The target was a CENP-V/GFA domain-containing protein from Dictyostelium, possibly a single domain of the full protein. Its binding site combined hydrophobic side chains on strands with a short helix and several loops, which carried acidic residues and a tryptophan.

Target sequence: MEINENTKEFFGSCHCGNVRFHCKLETELLNTETLRCNCSYCLKVRFWEIIVCPKDFKLLKGENDQGNYLNGSKVNDNYFCKGCGVNTYSLIKMEGVPNAPFYAVNVTTIEGITHEQLSKLKITFLDGATDNWQNEPKYHSHI

The starting design was a two-helix minibinder of 63 residues: QELTSSEFLQELRRAYRRLYRELQREARRGGGADSERILRRLRRRLRFLRVIIRILERRRAAQ

Predicted structure:
Amino acid sequence: MEINENTKEFFGSCHCGNVRFHCKLETELLNTETLRCNCSYCLKVRFWEIIVCPKDFKLLKGENDQGNYLNGSKVNDNYFCKGCGVNTYSLIKMEGVPNAPFYAVNVTTIEGITHEQLSKLKITFLDGATDNWQNEPKYHSHI
Amino acid sequence: QELTSSEFLQELRRAYRRLYRELQREARRGGGADSERILRRLRRRLRFLRVIIRILERRRAAQ
Repeated sequence: MEINENTKEFFGSCHCGNVRFHCKLETELLNTETLRCNCSYCLKVRFWEIIVCPKDFKLLKGENDQGNYLNGSKVNDNYFCKGCGVNTYSLIKMEGVPNAPFYAVNVTTIEGITHEQLSKLKITFLDGATDNWQNEPKYHSHI
Repeated sequence: QELTSSEFLQELRRAYRRLYRELQREARRGGGADSERILRRLRRRLRFLRVIIRILERRRAAQ
């Protein structure tokens, strides 16, 4: 599927193809803000993410081909493909907010996106390592 | 069960208000190490929630 300036939905997959999903966005993909967090987990897996609202995510293939790593307070489901190891997406849940989980989807799993398009995406850097979410981390060129 | 993007943002805002009121109530009770732990947890959750709300608000404003 070709990604262009009007695209508001995408398919994503791991490297080996065992896990595949579909996402919708309320705005154009190429104009949607993406995130990189410096928290321990995100740094180790090099997680470059886009927030996808609950209704807009659908797993199409590979429900039984995924592993699930629970991190932090053990409420976030961090999925990865058991076949190739790619960290495809996470289901983010917040203590005290049971009715509003959301997906953080690995931007590099987006099918059909070019290197040029990836290089132009807006990235907001978050300081989760110190719970200083409202401020950009002092160091971020490495994340 | 599954929320649209507009409903999701509204639910996050409602959750923020609810947790903020809980913070206020706990602060008025006062007292002790247990109260301080509860307040720290509530403040952490509110900070994270605010950032997610702000990101989604920026996304909608760009439409």

All structures and outcomes described here were computed predictions of binding, and none was measured.

In the starting complex, the binder's N-terminal loop lay against target Lys55, and Phe8 on its first helix rested among target Cys53, Pro54, Ala100 and Phe102. The second helix presented a hydrophobic stripe of Phe48, Leu49, Val51, Ile52 and Ile55. On either side of that stripe, binder Arg41, Arg58 and Arg59 formed salt bridges with target Glu95, Glu33 and Glu26, respectively. Each variant was made from the running best and compared with it, and its swaps were kept only if it ranked higher.

The first variant, R47S, ranked higher than the start and became the running best. On the second helix, binder Arg47 had donated a hydrogen bond to the backbone of target Asp131. With serine there, the binder's own backbone hydrogen-bonded to target Gln134, and binder Arg50 settled against the same glutamine. The small side chain probably let the helix sit more snugly against this loop.

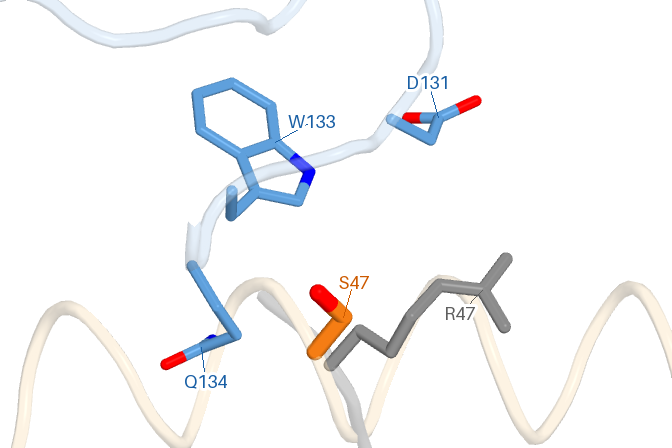
The R47S swap beside target Asp131, Trp133 and Gln134, with the old side chain in gray, the new one in orange and target residues in blue. Each close-up shows one of several predicted models, with close polar atoms joined by dashes; the text goes by what most predictions agree on, which may be fewer bonds.

T4S, in the binder's N-terminal loop, ranked about the same and was not kept. Threonine and serine both only grazed target Lys55, so the methyl group that distinguishes them seemed to have little to do at the interface.

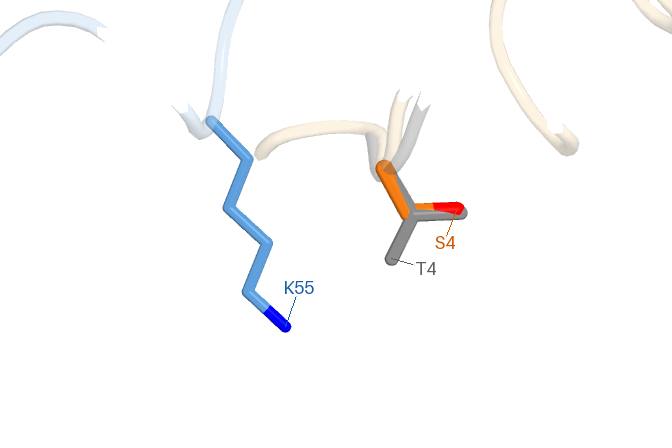
The T4S swap next to target Lys55.

A variant combining E11Q and R50Q was expected to be a weaker binder. On the first helix, Glu11 had rested on target Ala100, whereas glutamine merely brushed Pro98, Asn99 and Ala100. Binder Gln50 traded packing against target Gln134 for a hydrogen bond to it. Elsewhere, binder Leu3 and Arg18 lost their hydrogen bonds to the target backbone at Lys55 and Gly96. These losses suggested a less well seated first helix, although neither swap was tested alone.

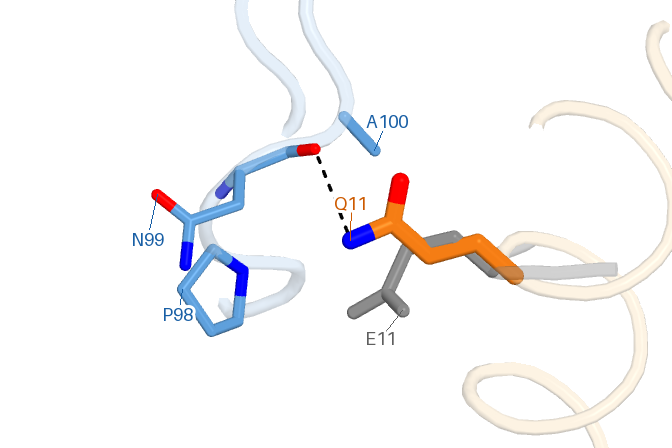
The E11Q swap with target Pro98, Asn99 and Ala100.

F48L, in the middle of the second helix, ranked lower. Binder Phe48 had spanned target Ile92, Met94 and Trp133, and leucine kept Met94 and Trp133 but no longer reached Ile92. Leucine is hydrophobic too, but it lacks the breadth of an aromatic ring and probably filled this patch less completely.

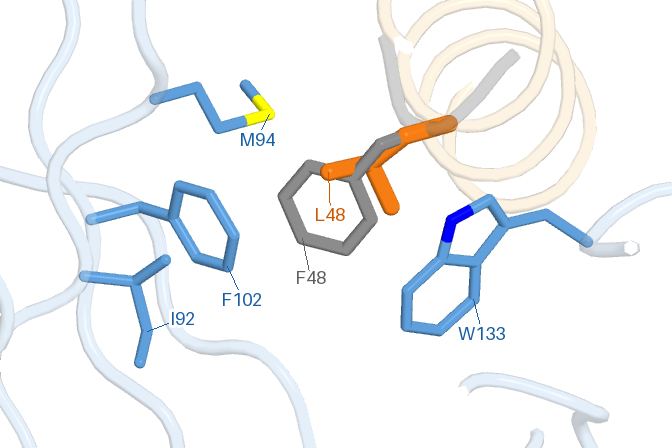
The F48L swap among target Ile92, Met94, Phe102 and Trp133.

With S47T, the design ranked far lower. Threonine leaned on target Trp133, and the backbone hydrogen bond from binder position 47 to target Gln134 disappeared. Binder Arg50 also left Gln134, and Phe48 left target Ile92. Threonine adds only a methyl group, but its branch lies right beside the backbone, where a close fit leaves little room. Like the original arginine, it may have been too bulky for the arrangement that serine allowed.

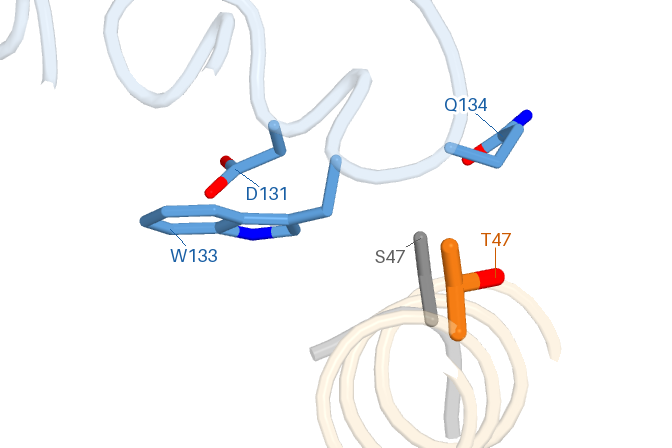
The S47T swap near target Asp131, Trp133 and Gln134.

S5A and V51M together gave a variant expected to be a stronger binder, and both joined R47S in the running best. At the start of the first helix, alanine touched target Glu26 and Cys53 just as serine had. On the second helix, methionine kept valine's contact with target Trp133 and extended to Leu126. The gain came despite some lost packing at binder Ile52, Ile55 and Arg59, and despite binder Arg58 approaching the similarly charged target Lys122. Methionine's longer reach could have helped, as could the greater helix preference of both new residues, but the credit could not be divided between them.

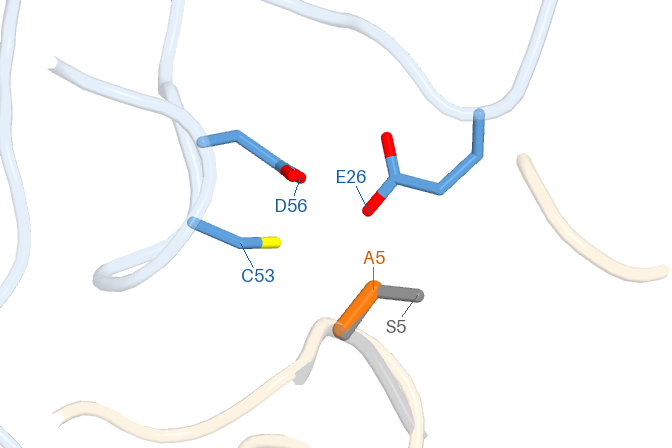
The S5A swap with target Glu26, Cys53 and Asp56.

Pairing R45Q with R50G left the ranking essentially unchanged, so the running best stayed. Binder Gln45 preserved the hydrogen bond to the backbone of target Glu95 but not the arginine's packing there, and binder Arg41 lost its salt bridge to that glutamate. Gly50 had no side chain to lay against target Gln134. These contacts apparently added little, as is common for long polar side chains that water can solvate instead.

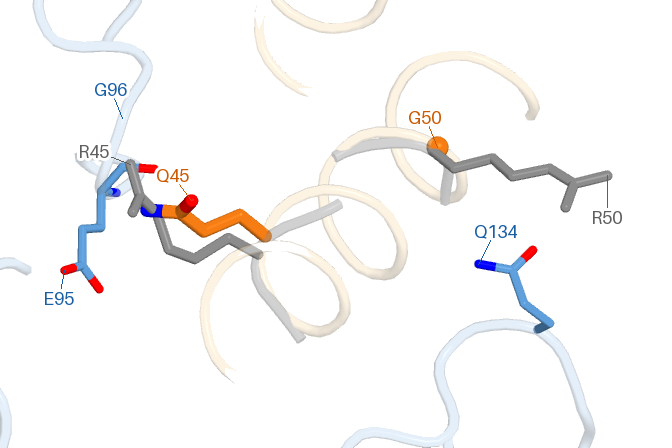
The R45Q and R50G swaps with target Glu95, Gly96 and Gln134.

The variant carrying L19I and I55V ranked level with the running best. On the first helix, Leu19 had made no lasting contact with the target, and isoleucine only skimmed Gly96 and Val97. On the second, Val55 still met target Leu35 and Ile51, so the shorter branched side chain seemed adequate. Binder Ser47 lost a hydrogen bond to target Gln134 while Phe48 gained contact with target Phe102, changes that may have offset each other.

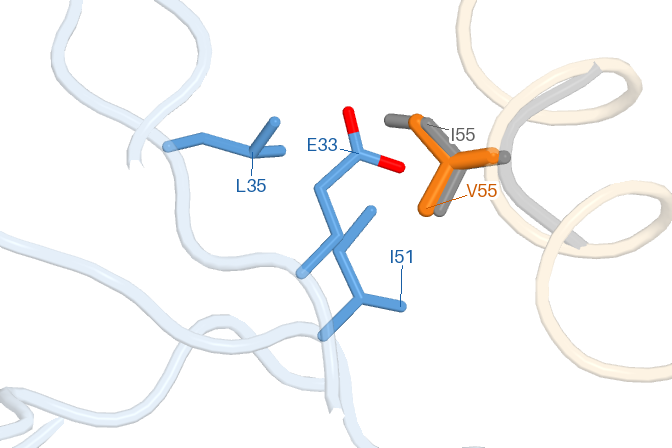
The I55V swap beside target Glu33, Leu35 and Ile51.

Combining I55V with G32S also made no appreciable difference. Binder position 32, in the loop between the helices, had no stable contact with the target as either glycine or serine. Val55 again retained target Leu35 and Ile51, and this time touched Glu33 as well. Neither swap was carried forward.

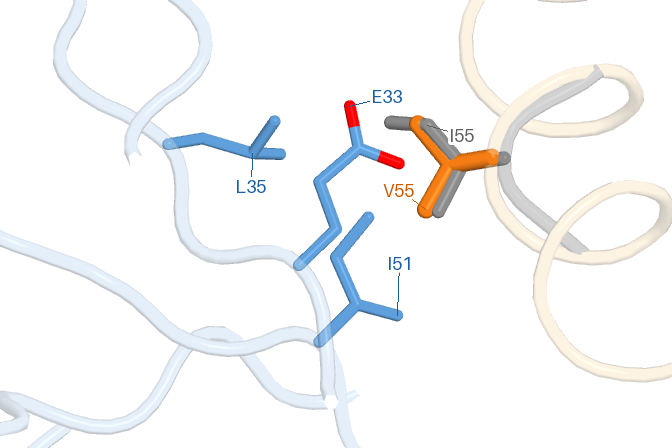
Target Glu33, Leu35 and Ile51 around the I55V swap.

R45Q on its own ranked about the same as the running best. The glutamine lay against target Glu95 without the arginine's hydrogen bond to its backbone. Salt bridges from binder Arg41 to target Glu95 and from Arg44 to Asp131 also vanished, suggesting that both were dispensable. Binder Phe48 lost target Ile92 here too, a warning against explaining the earlier F48L result by that contact alone.

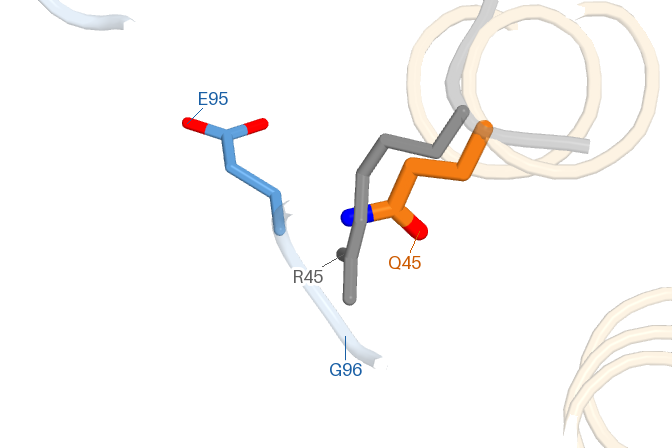
The R45Q swap next to target Glu95 and Gly96.

L3M with I52V was expected to be a weaker binder. Binder Leu3 had nestled against target Pro54 and Ala100 while its backbone hydrogen-bonded to that of Lys55. Methionine gave up all of this for a contact with target Asn99, and nearby binder Ala5 lost Cys53. On the second helix, Val52 still touched target Phe102, as isoleucine had. A loosened N-terminal loop was a plausible cause, but the smaller side chain at position 52 could also have contributed.

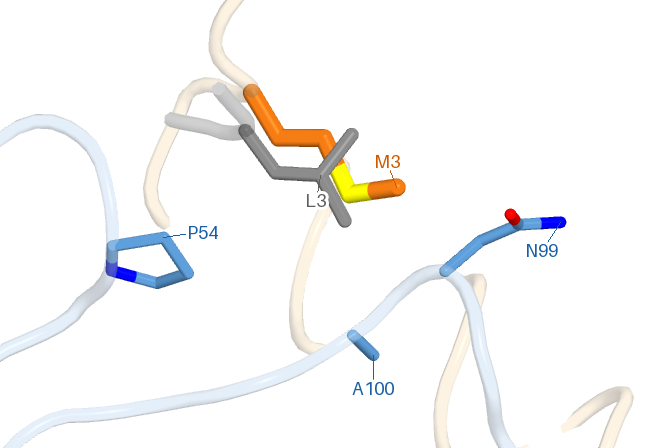
The L3M swap with target Pro54, Asn99 and Ala100.

The single swap F48N ranked lower. Asparagine touched target Trp133 and hydrogen-bonded to it, but abandoned Ile92 and Met94. New contacts from binder Leu49 to target Val97 and from Ile52 to Met94 did not make up the difference. A small polar amide was probably a poor substitute for a ring that covered a hydrophobic surface, even with a hydrogen bond in return.

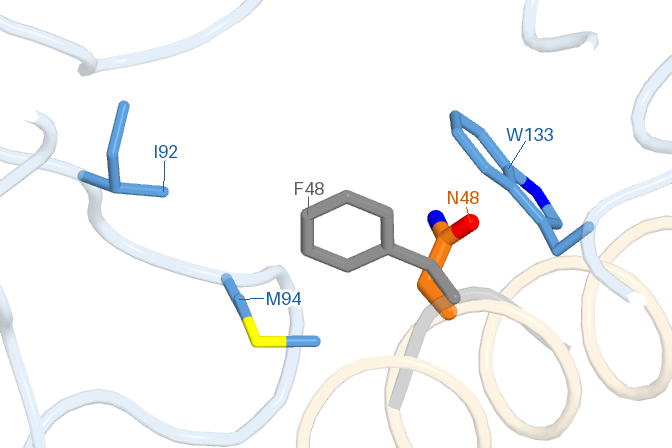
The F48N swap among target Ile92, Met94 and Trp133.

R50G alone left the ranking where it was. Removing the binder's arginine ended its packing on target Gln134, while binder Ser47 picked up a hydrogen bond to the backbone of Trp133. Glycine usually destabilizes a helix, so tolerance of even this residue suggested that the predicted interface depended little on the side chain at position 50.

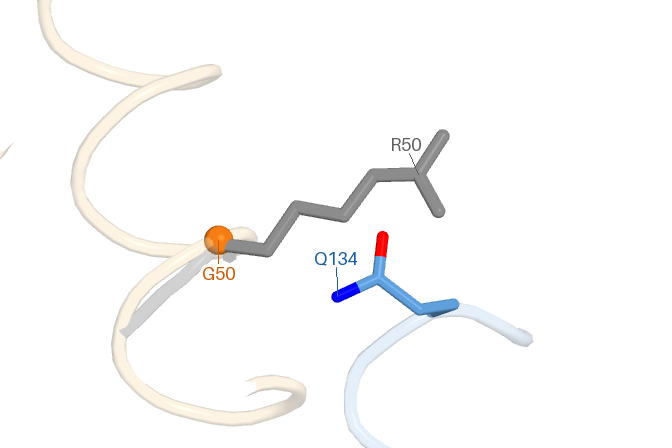
The R50G swap beside target Gln134.

When E2L accompanied R50G, the variant again ranked on a par with the running best. Binder Leu2 lay against target Lys55 as glutamate had, so a negative charge beside that lysine did not appear necessary. Gly50 once more lost target Gln134. Added contacts from binder Ser47 to target Trp133 and from Phe48 to Phe102 brought no net benefit.

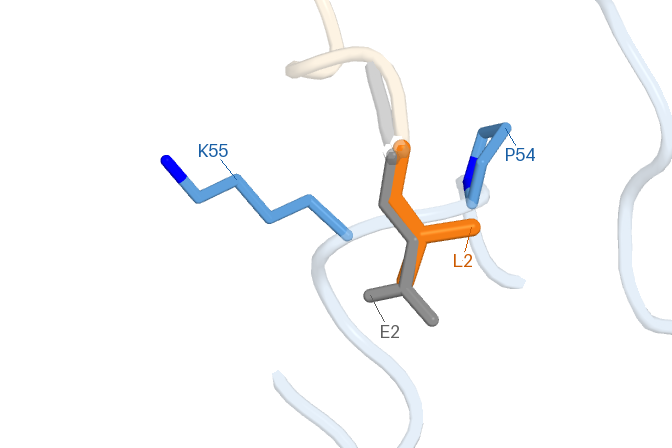
The E2L swap near target Pro54 and Lys55.

The pair R18K and F48V was expected to make a weaker binder. On the first helix, Arg18 had hydrogen-bonded to the backbone of target Gly96, whereas the shorter lysine found no lasting partner. Binder Val48 reached only target Trp133, leaving Ile92 and Met94, and the salt bridge from binder Arg44 to target Asp131 was lost as well. The result agreed with the other replacements of Phe48, although the share due to R18K remained unknown.

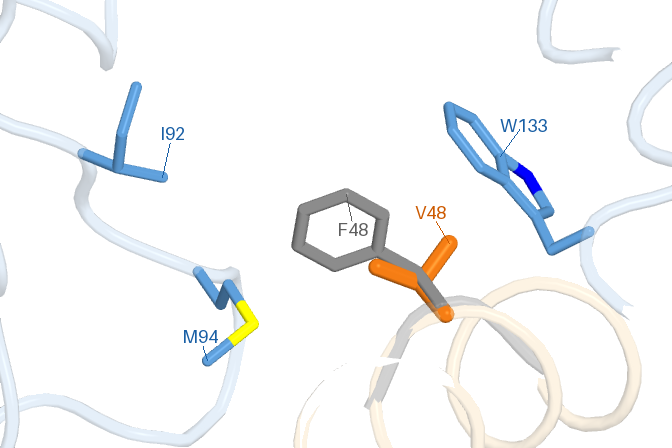
The F48V swap with target Ile92, Met94 and Trp133.

A5E ranked lower than the running best. The binder's new glutamate kept alanine's contacts with target Glu26 and Cys53, but put a negative charge close to both Glu26 and Asp56. Binder Arg59 also lost its salt bridge with Glu26. Charge repulsion was the likely explanation, since neutral serine and alanine had both occupied this position with that bridge intact.

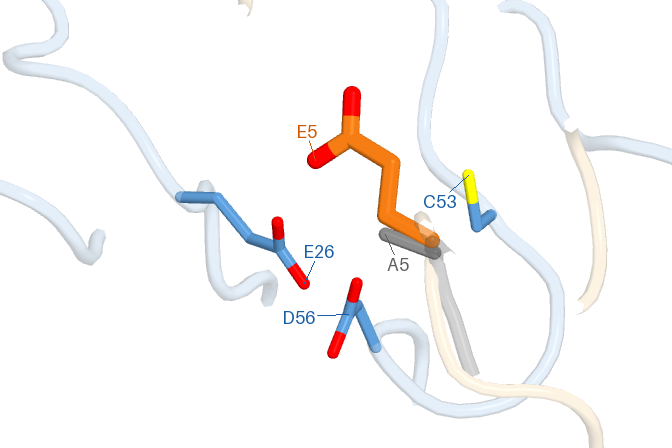
The A5E swap beside target Glu26, Cys53 and Asp56.

E2L and Q63N, at opposite ends of the binder, together produced no clear change in rank. Leu2 touched target Pro54 as well as Lys55. Asn63 maintained the hydrogen bond to the backbone of target Glu26 and added one to Thr27. Chain ends tend to be mobile, which may be why these extra contacts earned nothing.

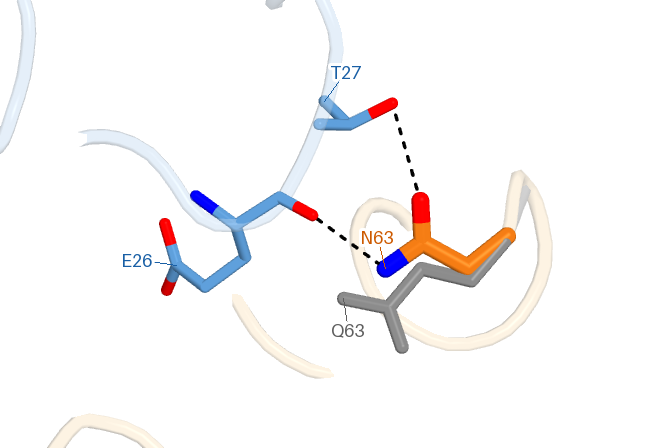
The Q63N swap with target Glu26 and Thr27.

A variant with R50H and R54T, both on the second helix, ranked much the same as the running best. Histidine kept the packing on target Gln134 and added a hydrogen bond to it. Binder Arg54 had only glanced off that glutamine, and threonine made no persistent contact. Neither arginine seemed to be required at this edge of the site.

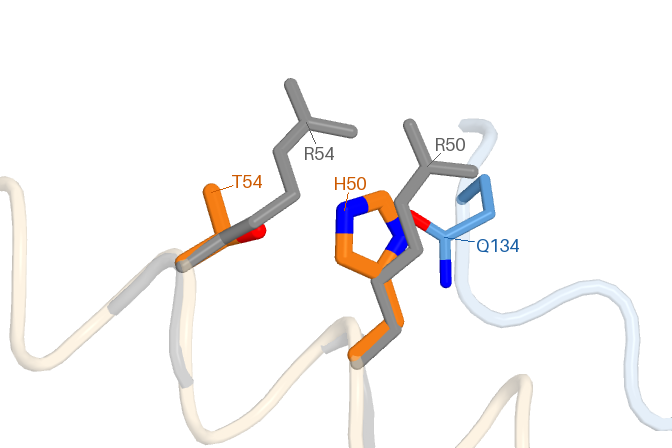
The R50H and R54T swaps near target Gln134.

I55V combined with R59Q ranked lower. Near the end of the second helix, Arg59 had formed a salt bridge with target Glu26, lain against Ile51 and hydrogen-bonded to its backbone. Glutamine, shorter and uncharged, made only faint contact with target Thr27, Thr32 and Glu33. Binder Val55 kept target Ile51 but exchanged Leu35 for Glu33. Because I55V had been tolerated in other pairings, the loss of arginine was the likelier cause, though R59Q was never tried alone.

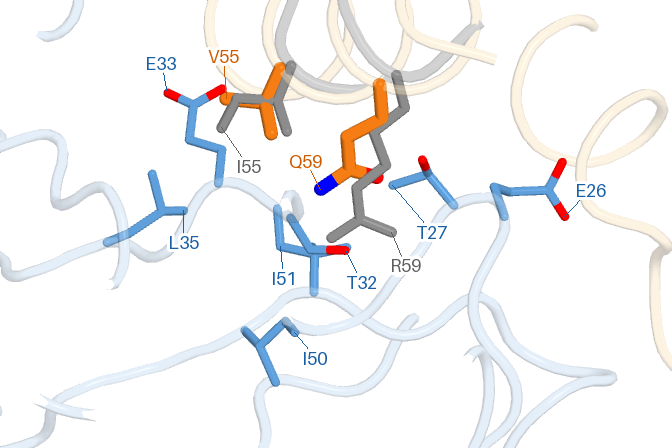
The R59Q and I55V swaps with target Glu26, Thr27, Thr32, Glu33, Leu35, Ile50 and Ile51.

The best design overall carried S5A, R47S and V51M. It ranked far higher than the start, and its interface was predicted with confidence.

Final sequence: QELTASEFLQELRRAYRRLYRELQREARRGGGADSERILRRLRRRLSFLRMIIRILERRRAAQ

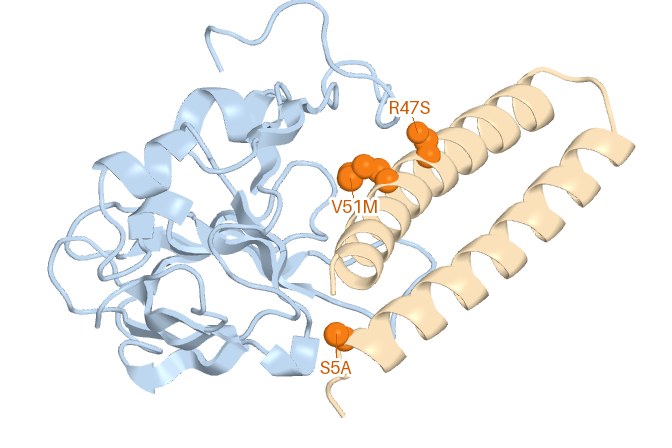
The whole final complex, with the target in pale blue, the binder in pale orange and the side chains that differ from the start as orange spheres.

Taken together, the predictions favored a binder whose second helix covered the target's hydrophobic patch and fitted closely against the loop bearing Trp133 and Gln134. The clearest preferences were for phenylalanine at binder position 48, across target Ile92, Met94 and Trp133, and for a small serine at position 47. Methionine at 51, reaching target Leu126, was favored jointly with a small, neutral alanine at 5. Evidence from paired swaps also supported keeping binder Arg59 opposite target Glu26 and Leu3 against Pro54 and, less directly, leaving Glu11, Arg18 and Ile52 alone. Binder positions 2, 45, 50, 54 and 63 tolerated change, and extra polar contacts at 50 and 63 brought no evident gain. The changes to avoid, according to the predictions, were a smaller or polar residue at 48, a branched or long side chain at 47, and a negative charge at 5 beside target Glu26 and Asp56.